Editing a nanobody against a 4'-phosphopantetheinyl transferase

The target is a 4'-phosphopantetheinyl transferase superfamily protein from Cyclobacteriaceae.

Target sequence: MKSFIGTDIESIERFQRLWTKKPHLLEKLFFSSELEKAKSSNHSAKHLTGLWCAKEAVLKAFAPVLELEVTLIEITKNPKGYPEAIIHHSEISSINYHLSISISHTGEMATATALVQILR

Starting nanobody, numbered sequentially along the chain: QVQLQESGGGLVQPGGSLRLSCAASGSISFFSRMGWYRQTPGNQRELVATIFSHGDVFYADSLKGRFTISRENAENTVYLQMNSLKPEDTAIYYCKYFFISADMDISYYWGQGTQVTVSS

Predicted complex (target, then binder):
Amino acid sequence: MKSFIGTDIESIERFQRLWTKKPHLLEKLFFSSELEKAKSSNHSAKHLTGLWCAKEAVLKAFAPVLELEVTLIEITKNPKGYPEAIIHHSEISSINYHLSISISHTGEMATATALVQILR
Amino acid sequence: QVQLQESGGGLVQPGGSLRLSCAASGSISFFSRMGWYRQTPGNQRELVATIFSHGDVFYADSLKGRFTISRENAENTVYLQMNSLKPEDTAIYYCKYFFISADMDISYYWGQGTQVTVSS
């Protein structure tokens, strides 16, 4: 079994400036499911920046195995409240893996870590 | 309005070195990753190396430590230092840029390519 890790960190204010200038970017960066969750949040900018960091972290963790793009990575939340991902890549089903994701925030920054474990 | 320009390719003998550069016109403070890819006739582009926004790097296994990707902080320029070149490194080398900008949609921009030829 081989394990790969990816991490990302991003300024919430810096990321939010993208939306202010180009609101349509949200629909290109995020799935509708992700945007609906953010709309129900008191801090949508913080939430979306965390999701972005998670997508980047997953992309980095998968880089040794499968080249992904952030637009193929949908961050979801399981019933116990921790993040998971759906990978919308045609080759993903040919890879036997486990993916673990964690997202954290301060008032200024969001960060995420992804661990990909490749199974036999 | 963003353009990528690769340079530094050429003809070199086996064992020689080349340094490729990829300069992006436009804003410098993107939350982006940049990668070098190469392509031989009749084949898909293959990833050579990637540098991420916070400086992490990834190299394809086939390089065996011969190539180094780096980024100049102030210049929106990514370099690929290629040492101990072999005939199998002969290809068109492309840079690929993912960035988000106030003036643009999400885009994966490809450069025009620079030819590297390693032959006796």

Every structure and every effect on binding described here comes from computation, not from experiment.

Mutant 1 makes F31K, I106G and Y108K in the starting nanobody, the initial template, and comes out behind in the prediction. In the template, CDR1 residue F31 rests on target E10, while in CDR3 I106 lies against target L25, K28 and L29, and Y108 hydrogen-bonds to target E69. The mutant cannot be placed reliably, so the loss of aromatic and aliphatic packing is only a plausible cause. The edits are dropped.

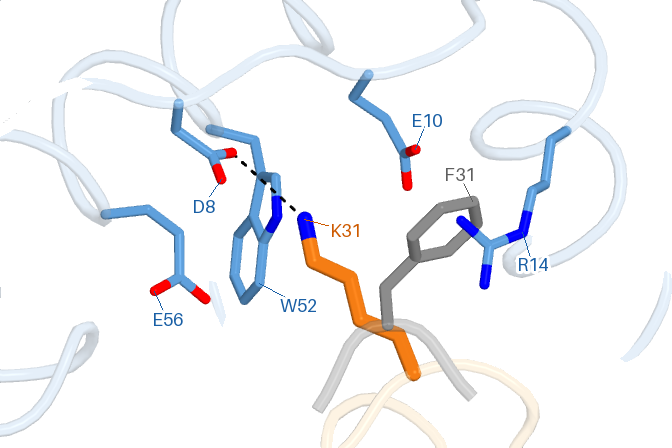
F31K near target E10, W52 and E56, with the old side chain in gray, the new one in orange and target residues in blue. The close-ups each come from a single predicted structure, whose polar contacts are dashed; the text follows the consensus of the predictions, so the two can differ.

Mutant 2 carries F58Y alone, in CDR2, and comes out level with the template in the prediction. Either ring sits against target A63 and P64. The added hydroxyl seems to offer little to this small nonpolar patch, and the template keeps F58.

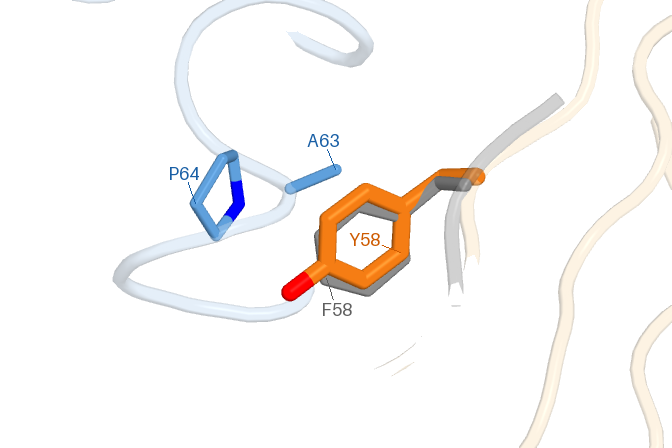
F58Y beside target A63 and P64.

Mutant 3 combines F31Y, F98Y and Y108R. It comes out far ahead in the prediction and becomes the template. Binder position 31 leaves target E10 for W52 and E56, hydrogen-bonding to the latter. In CDR3, the ring at 98 shifts from target W52 and V70 to E69, with which R108 forms a salt bridge. The backbones of binder F30 and D103 gain hydrogen bonds to target R14 and K28 respectively, though binder K96 loses its bridge to E69. Hydrogen-bond donors probably suit this acidic surface, but no single edit can take the credit.

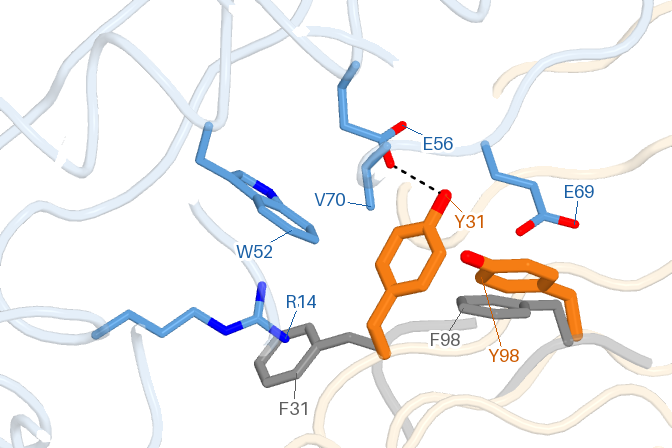
F31Y and F98Y among target W52, E56, E69 and V70, with the old binder laid onto the new pose.

Mutant 4, D105T in CDR3, comes out ahead in the prediction. D105 forms a salt bridge with target K28, whereas threonine only grazes that lysine, and binder R108 now also packs against target E69. The bridge may be worth little once the cost of pulling water off both charges is paid, or threonine may let the loop settle better. T105 enters the template.

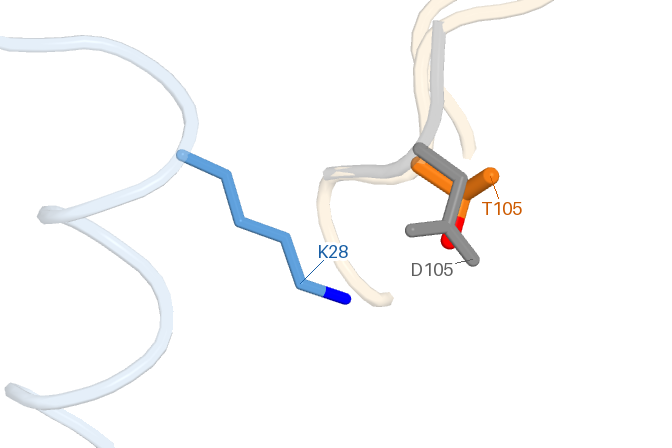
D105T next to target K28.

With F30T, H54F, F58Y and R108H, mutant 5 comes out far behind in the prediction and is set aside. The template's F30, in CDR1, nestles among target R14, F15, L18 and W52. Its H54, in CDR2, hydrogen-bonds to target E10 and the I9 backbone, and its R108 pairs with target E69. No trustworthy pose emerges for the mutant. F58Y is neutral alone, so suspicion falls on the other edits, perhaps on a threonine too small to fill the space of F30.

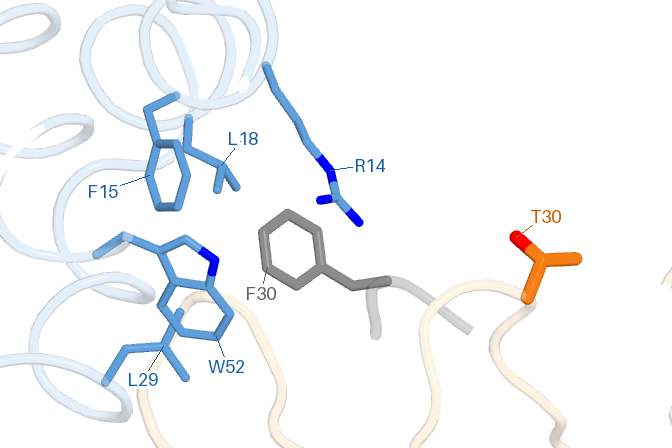
F30T near target R14, F15, L18 and W52, with the mutant laid onto the template's pose.

Mutant 6 brings R33K, F58I, T105I and R108L, and the prediction puts it behind. In CDR1, K33 trades packing on target L59 for a salt bridge to E69 and a hydrogen bond to the L68 backbone. I58 lies on target K60 and A63, while I105 and L108 find no lasting partner. Binder K96 also reaches target E69, but binder D56 ends up close to target D8. That repulsion may help outweigh the new pairings. The template stands.

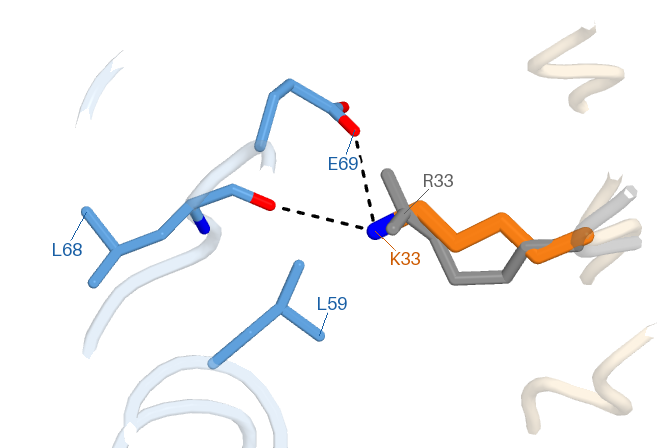
R33K with target L59, L68 and E69.

Y31W, D56F, Y98L and R108T make up mutant 7, which lands far behind in the prediction and is discarded. The replaced side chains all meet charged target residues: Y31 hydrogen-bonds to E56, D56 in CDR2 pairs with K60, and Y98 and R108 engage E69. The mutant's placement is too uncertain to read, but largely nonpolar replacements are probably a poor match for those charges.

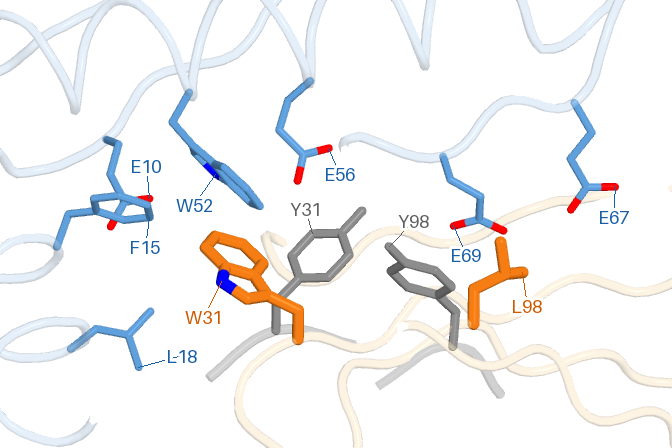
Y31W and Y98L with target W52, E56, E67 and E69.

Mutant 8 has R33T, H54S, A102W and M104G, and comes out ahead in the prediction. Bulk moves along CDR3: W102 lies on target K22 and L25, while G104 gives up methionine's packing on target L18, L25, K28 and L29. T33 lets go of target L59, and S54 hydrogen-bonds to target K60 instead of I9 and E10. Unedited residues adjust too, as F30 trades target F15 for L25, Y31 reaches target V70 and Y98 hydrogen-bonds to target T71. The smaller side chains may give these rings room to seat. All four edits pass into the template.

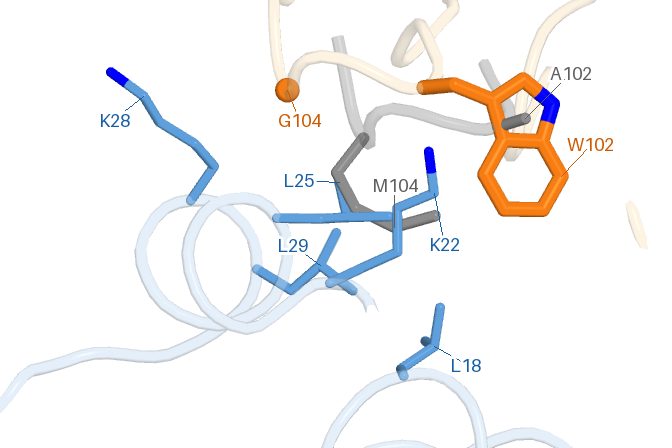
M104G and A102W against target L18, K22, L25, K28 and L29.

For mutant 9, with F30W, Y31M and K96R, the predicted result is far behind the template. F30 touches target R14, L18, L25, L29 and W52, but W30 keeps only L18, suggesting that the larger ring does not fit. M31 stays on target W52 yet has no hydroxyl to offer E56. R96, in CDR3, preserves the salt bridge to target E67, which makes the CDR1 edits the likelier cause. None is kept.

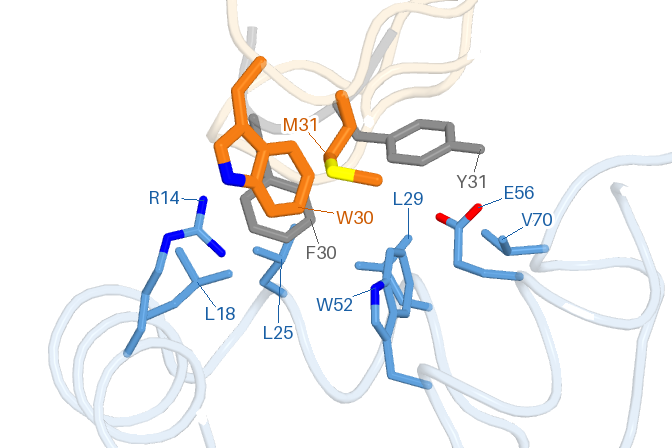
F30W and Y31M among target R14, L18, W52 and E56.

Mutant 10 carries F30M, Y98N and G104D, and also comes out far behind in the prediction. M30 retains only target L18 and W52, and N98 loses the tyrosine's hold on target E69 and T71. D104 does settle against target H24, L25 and K28, and binder S53 replaces Y31 in hydrogen-bonding to target E56. These gains apparently cannot make up for the missing rings, and the template is unchanged.

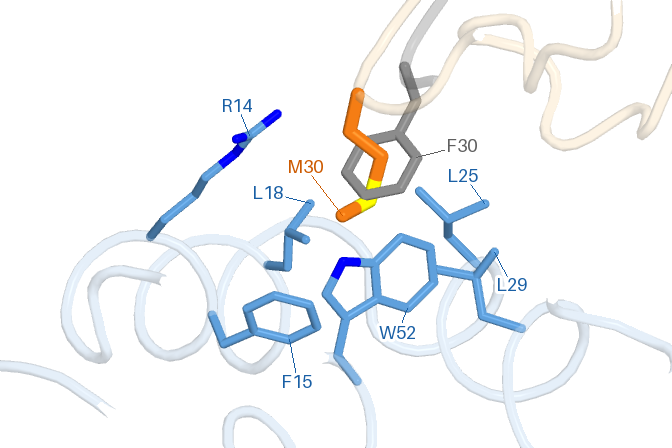
F30M with target R14, L18, L25, L29 and W52.

Mutant 11 introduces Y31N, D56G, Y98D and I100L. It falls far behind in the prediction and is dropped. The edits remove both interface tyrosines and the salt bridge to target K60, and reshape the CDR3 side chain resting on target L29. D98 might also be repelled by target E69, but without a dependable model of the complex this remains conjecture.

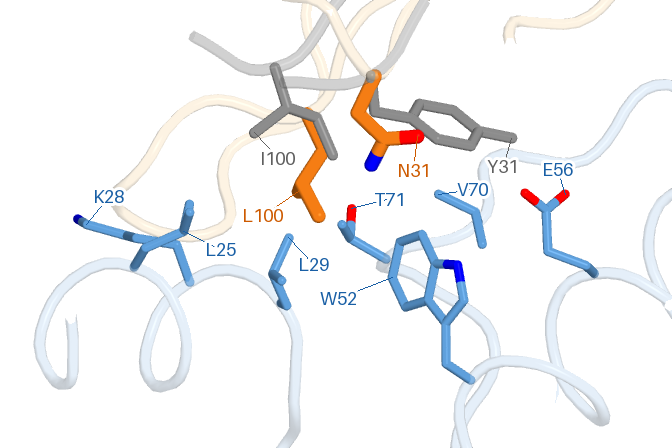
Y31N and I100L near target L29, W52, E56 and V70, with the mutant laid onto the template's pose.

Y31F, S53T, Y98R and S101Y leave mutant 12 far behind in the prediction. F31 still packs on target W52 and E56 but cannot form the hydrogen bond. R98 makes salt bridges to target E56 and E69 while giving up T71, and positions 53 and 101 hardly engage the target before or after. Binder F30 also detaches from target R14, and framework Y37 loses its hydrogen bond to target E67. Added charge pairing seems a poor substitute for the tyrosines' fit, so the template stays.

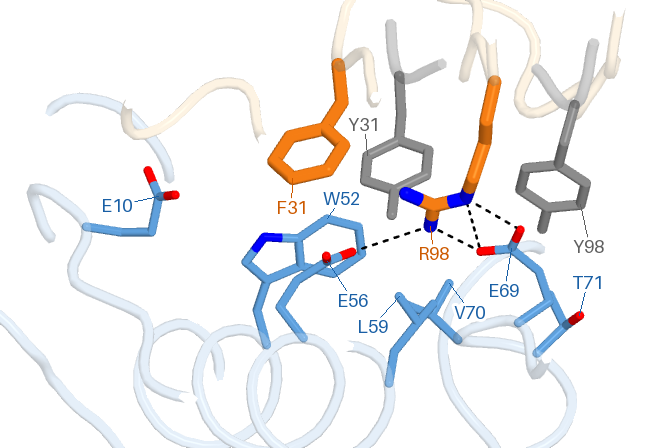
Y31F and Y98R with target W52, E56, E69 and T71.

Mutant 13, with F30M, F52I and R108T, comes out far behind in the prediction and is not carried forward. It loses the ring at 30, the CDR2 ring at 52 that covers target L59 and K60, and the salt bridge from 108 to target E69. Its binding mode is unresolved. F30M also appears in mutant 10, which hints that a flexible chain cannot stand in for that ring, though neither mutant isolates it.

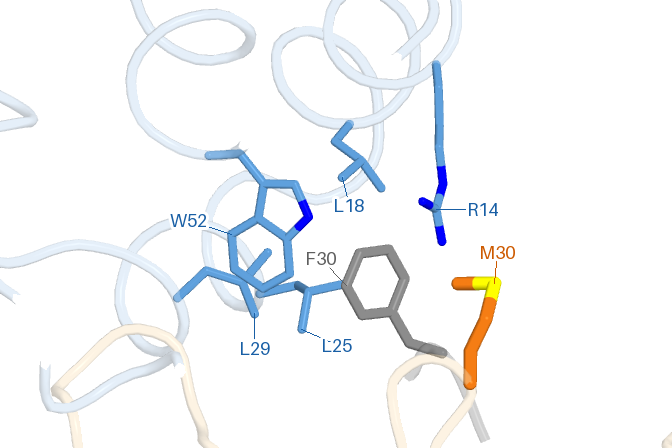
F30M near target R14, L18, L25, L29 and W52, with the mutant laid onto the template's pose.

Mutant 14 joins I28D, Y31S, F58N and W102R, and ends up behind in the prediction. S31 only brushes target W52 and E56, and R102 merely skims target K22 and L25, where its positive charge may be unwelcome. N58 keeps target A63 but not P64, and CDR1 position 28 has no stable contact either way. Lost aromatic packing at 31 and 102 is a reasonable explanation. The template is retained.

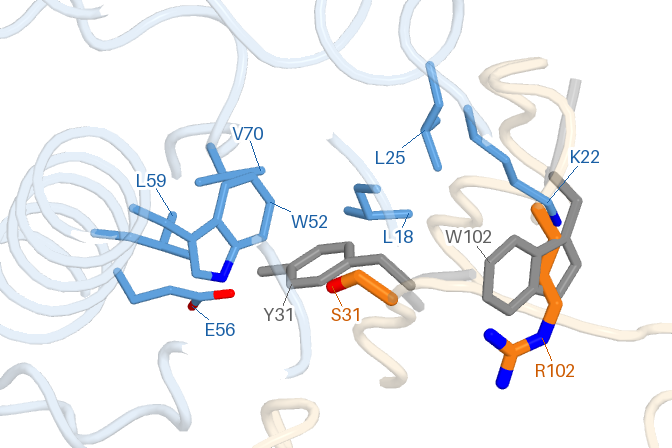
Y31S and W102R with target K22, L25, W52 and E56.

Mutant 15 is the single edit R108A, and the prediction has it about even with the template. The salt bridge to target E69 disappears and alanine puts nothing in its place. The bridge therefore looks dispensable in this template, and the earlier setbacks involving position 108 may owe more to their accompanying edits. R108 remains.

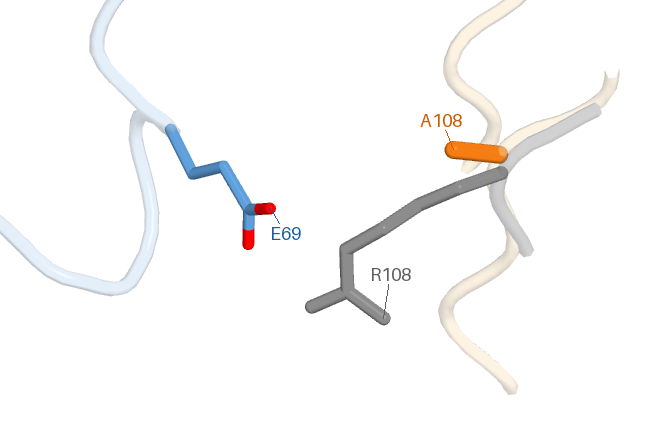
R108A beside target E69.

Mutant 16 makes I28D, M34W, F58N and S107G. It comes out ahead in the prediction and takes over as the template. Positions 28 and 34 in CDR1 and 107 in CDR3 have no persistent target contact before or after. N58 keeps target A63 and releases P64, binder F52 extends onto A63, and W102 loosens from target K22. These contacts do not explain the gain, which may come from loop shape. I28D and F58N are shared with mutant 14, pointing further toward Y31S or W102R as the trouble there.

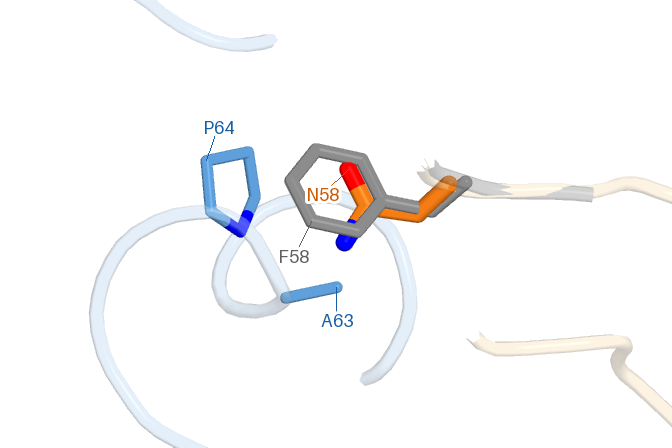
F58N beside target A63 and P64.

With F30P, Y31W, Y98F and W102I, mutant 17 trails far behind in the prediction. Proline, which has no backbone NH, loses the hydrogen bond to target R14 and scarcely reaches the surface. W31 moves onto target L18, L25, L29 and W52, the patch F30 vacates, and abandons E56. F98 lies on target E69 and V70 without bonding to T71, and I102 meets target L18. Refilling the hydrophobic patch seems insufficient when the hydrogen bonds go. The edits are discarded.

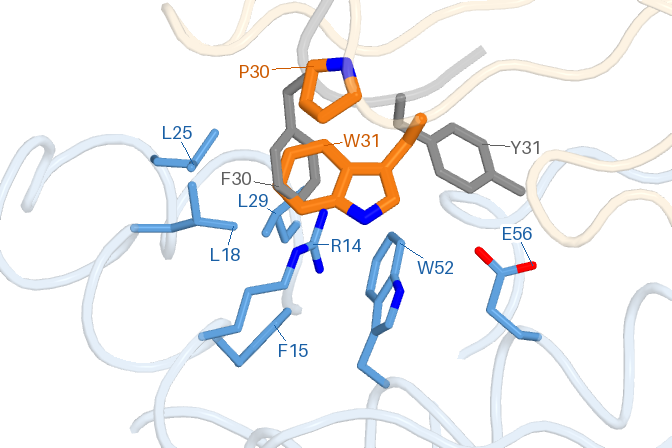
Y31W and F30P among target R14, L18, L25, L29, W52 and E56.

Mutant 18 carries F30Y, K96N and Y98H, and comes out far behind in the prediction, leaving the template in place. Y30 stays on the target's leucines and hydrogen-bonds to R14, but no longer through its backbone, and it loses W52. H98 keeps target E69 but not T71. N96 gives up the salt bridge to target E67, which binder R108 picks up. Any of these losses could contribute.

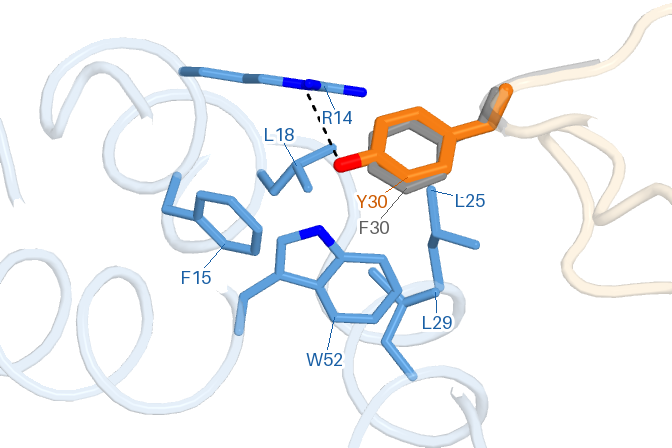
F30Y with target R14, L18, L25, L29 and W52.

The best design overall is mutant 16, which also inherits the edits of mutants 3, 4 and 8. It comes out far ahead of the starting nanobody in the prediction, with a confidently modelled interface.

Final sequence: QVQLQESGGGLVQPGGSLRLSCAASGSDSFYSTWGWYRQTPGNQRELVATIFSSGDVNYADSLKGRFTISRENAENTVYLQMNSLKPEDTAIYYCKYYFISWDGTIGRYWGQGTQVTVSS

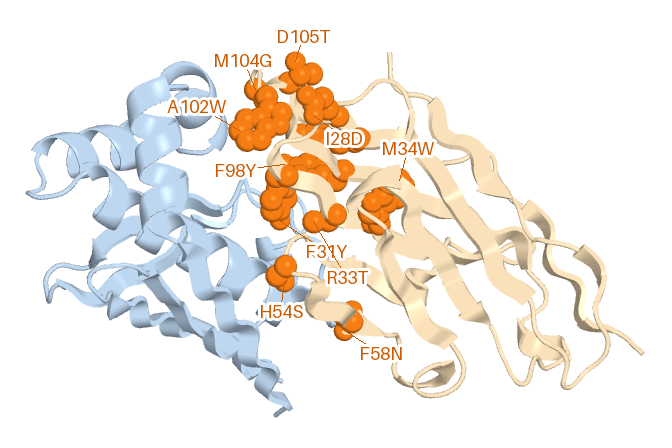
The final complex, with the target in pale blue, the binder in pale orange and side chains that differ from the start as orange spheres.

The predictions favor a binder built around three aromatic residues. Phenylalanine at 30 covers target L18, L25, L29 and W52 while its backbone bonds to R14. Tyrosine at 31 packs on target W52 and V70 and hydrogen-bonds to E56, and tyrosine at 98 lies on target E69 and hydrogen-bonds to T71. Every mutant replacing one of these falls behind, although always alongside other edits.

Around that core, the favored design meets target L59, K60 and A63 with a ring at 52, and gives K60 a small polar partner at 54 and an acid at 56. Binder Y37 and K96 engage target E67, and aliphatic I100 and I106 rest on target L29 and T71. Threonine is preferred to aspartate at 105, and tryptophan at 102 with glycine at 104 is favored as part of a larger set of edits. Positions 58 and 108 tolerate some change.

The predictions argue against shrinking or enlarging the rings at 30, 31 and 98, against removing the tyrosine hydroxyls, and against trading close packing for extra salt bridges.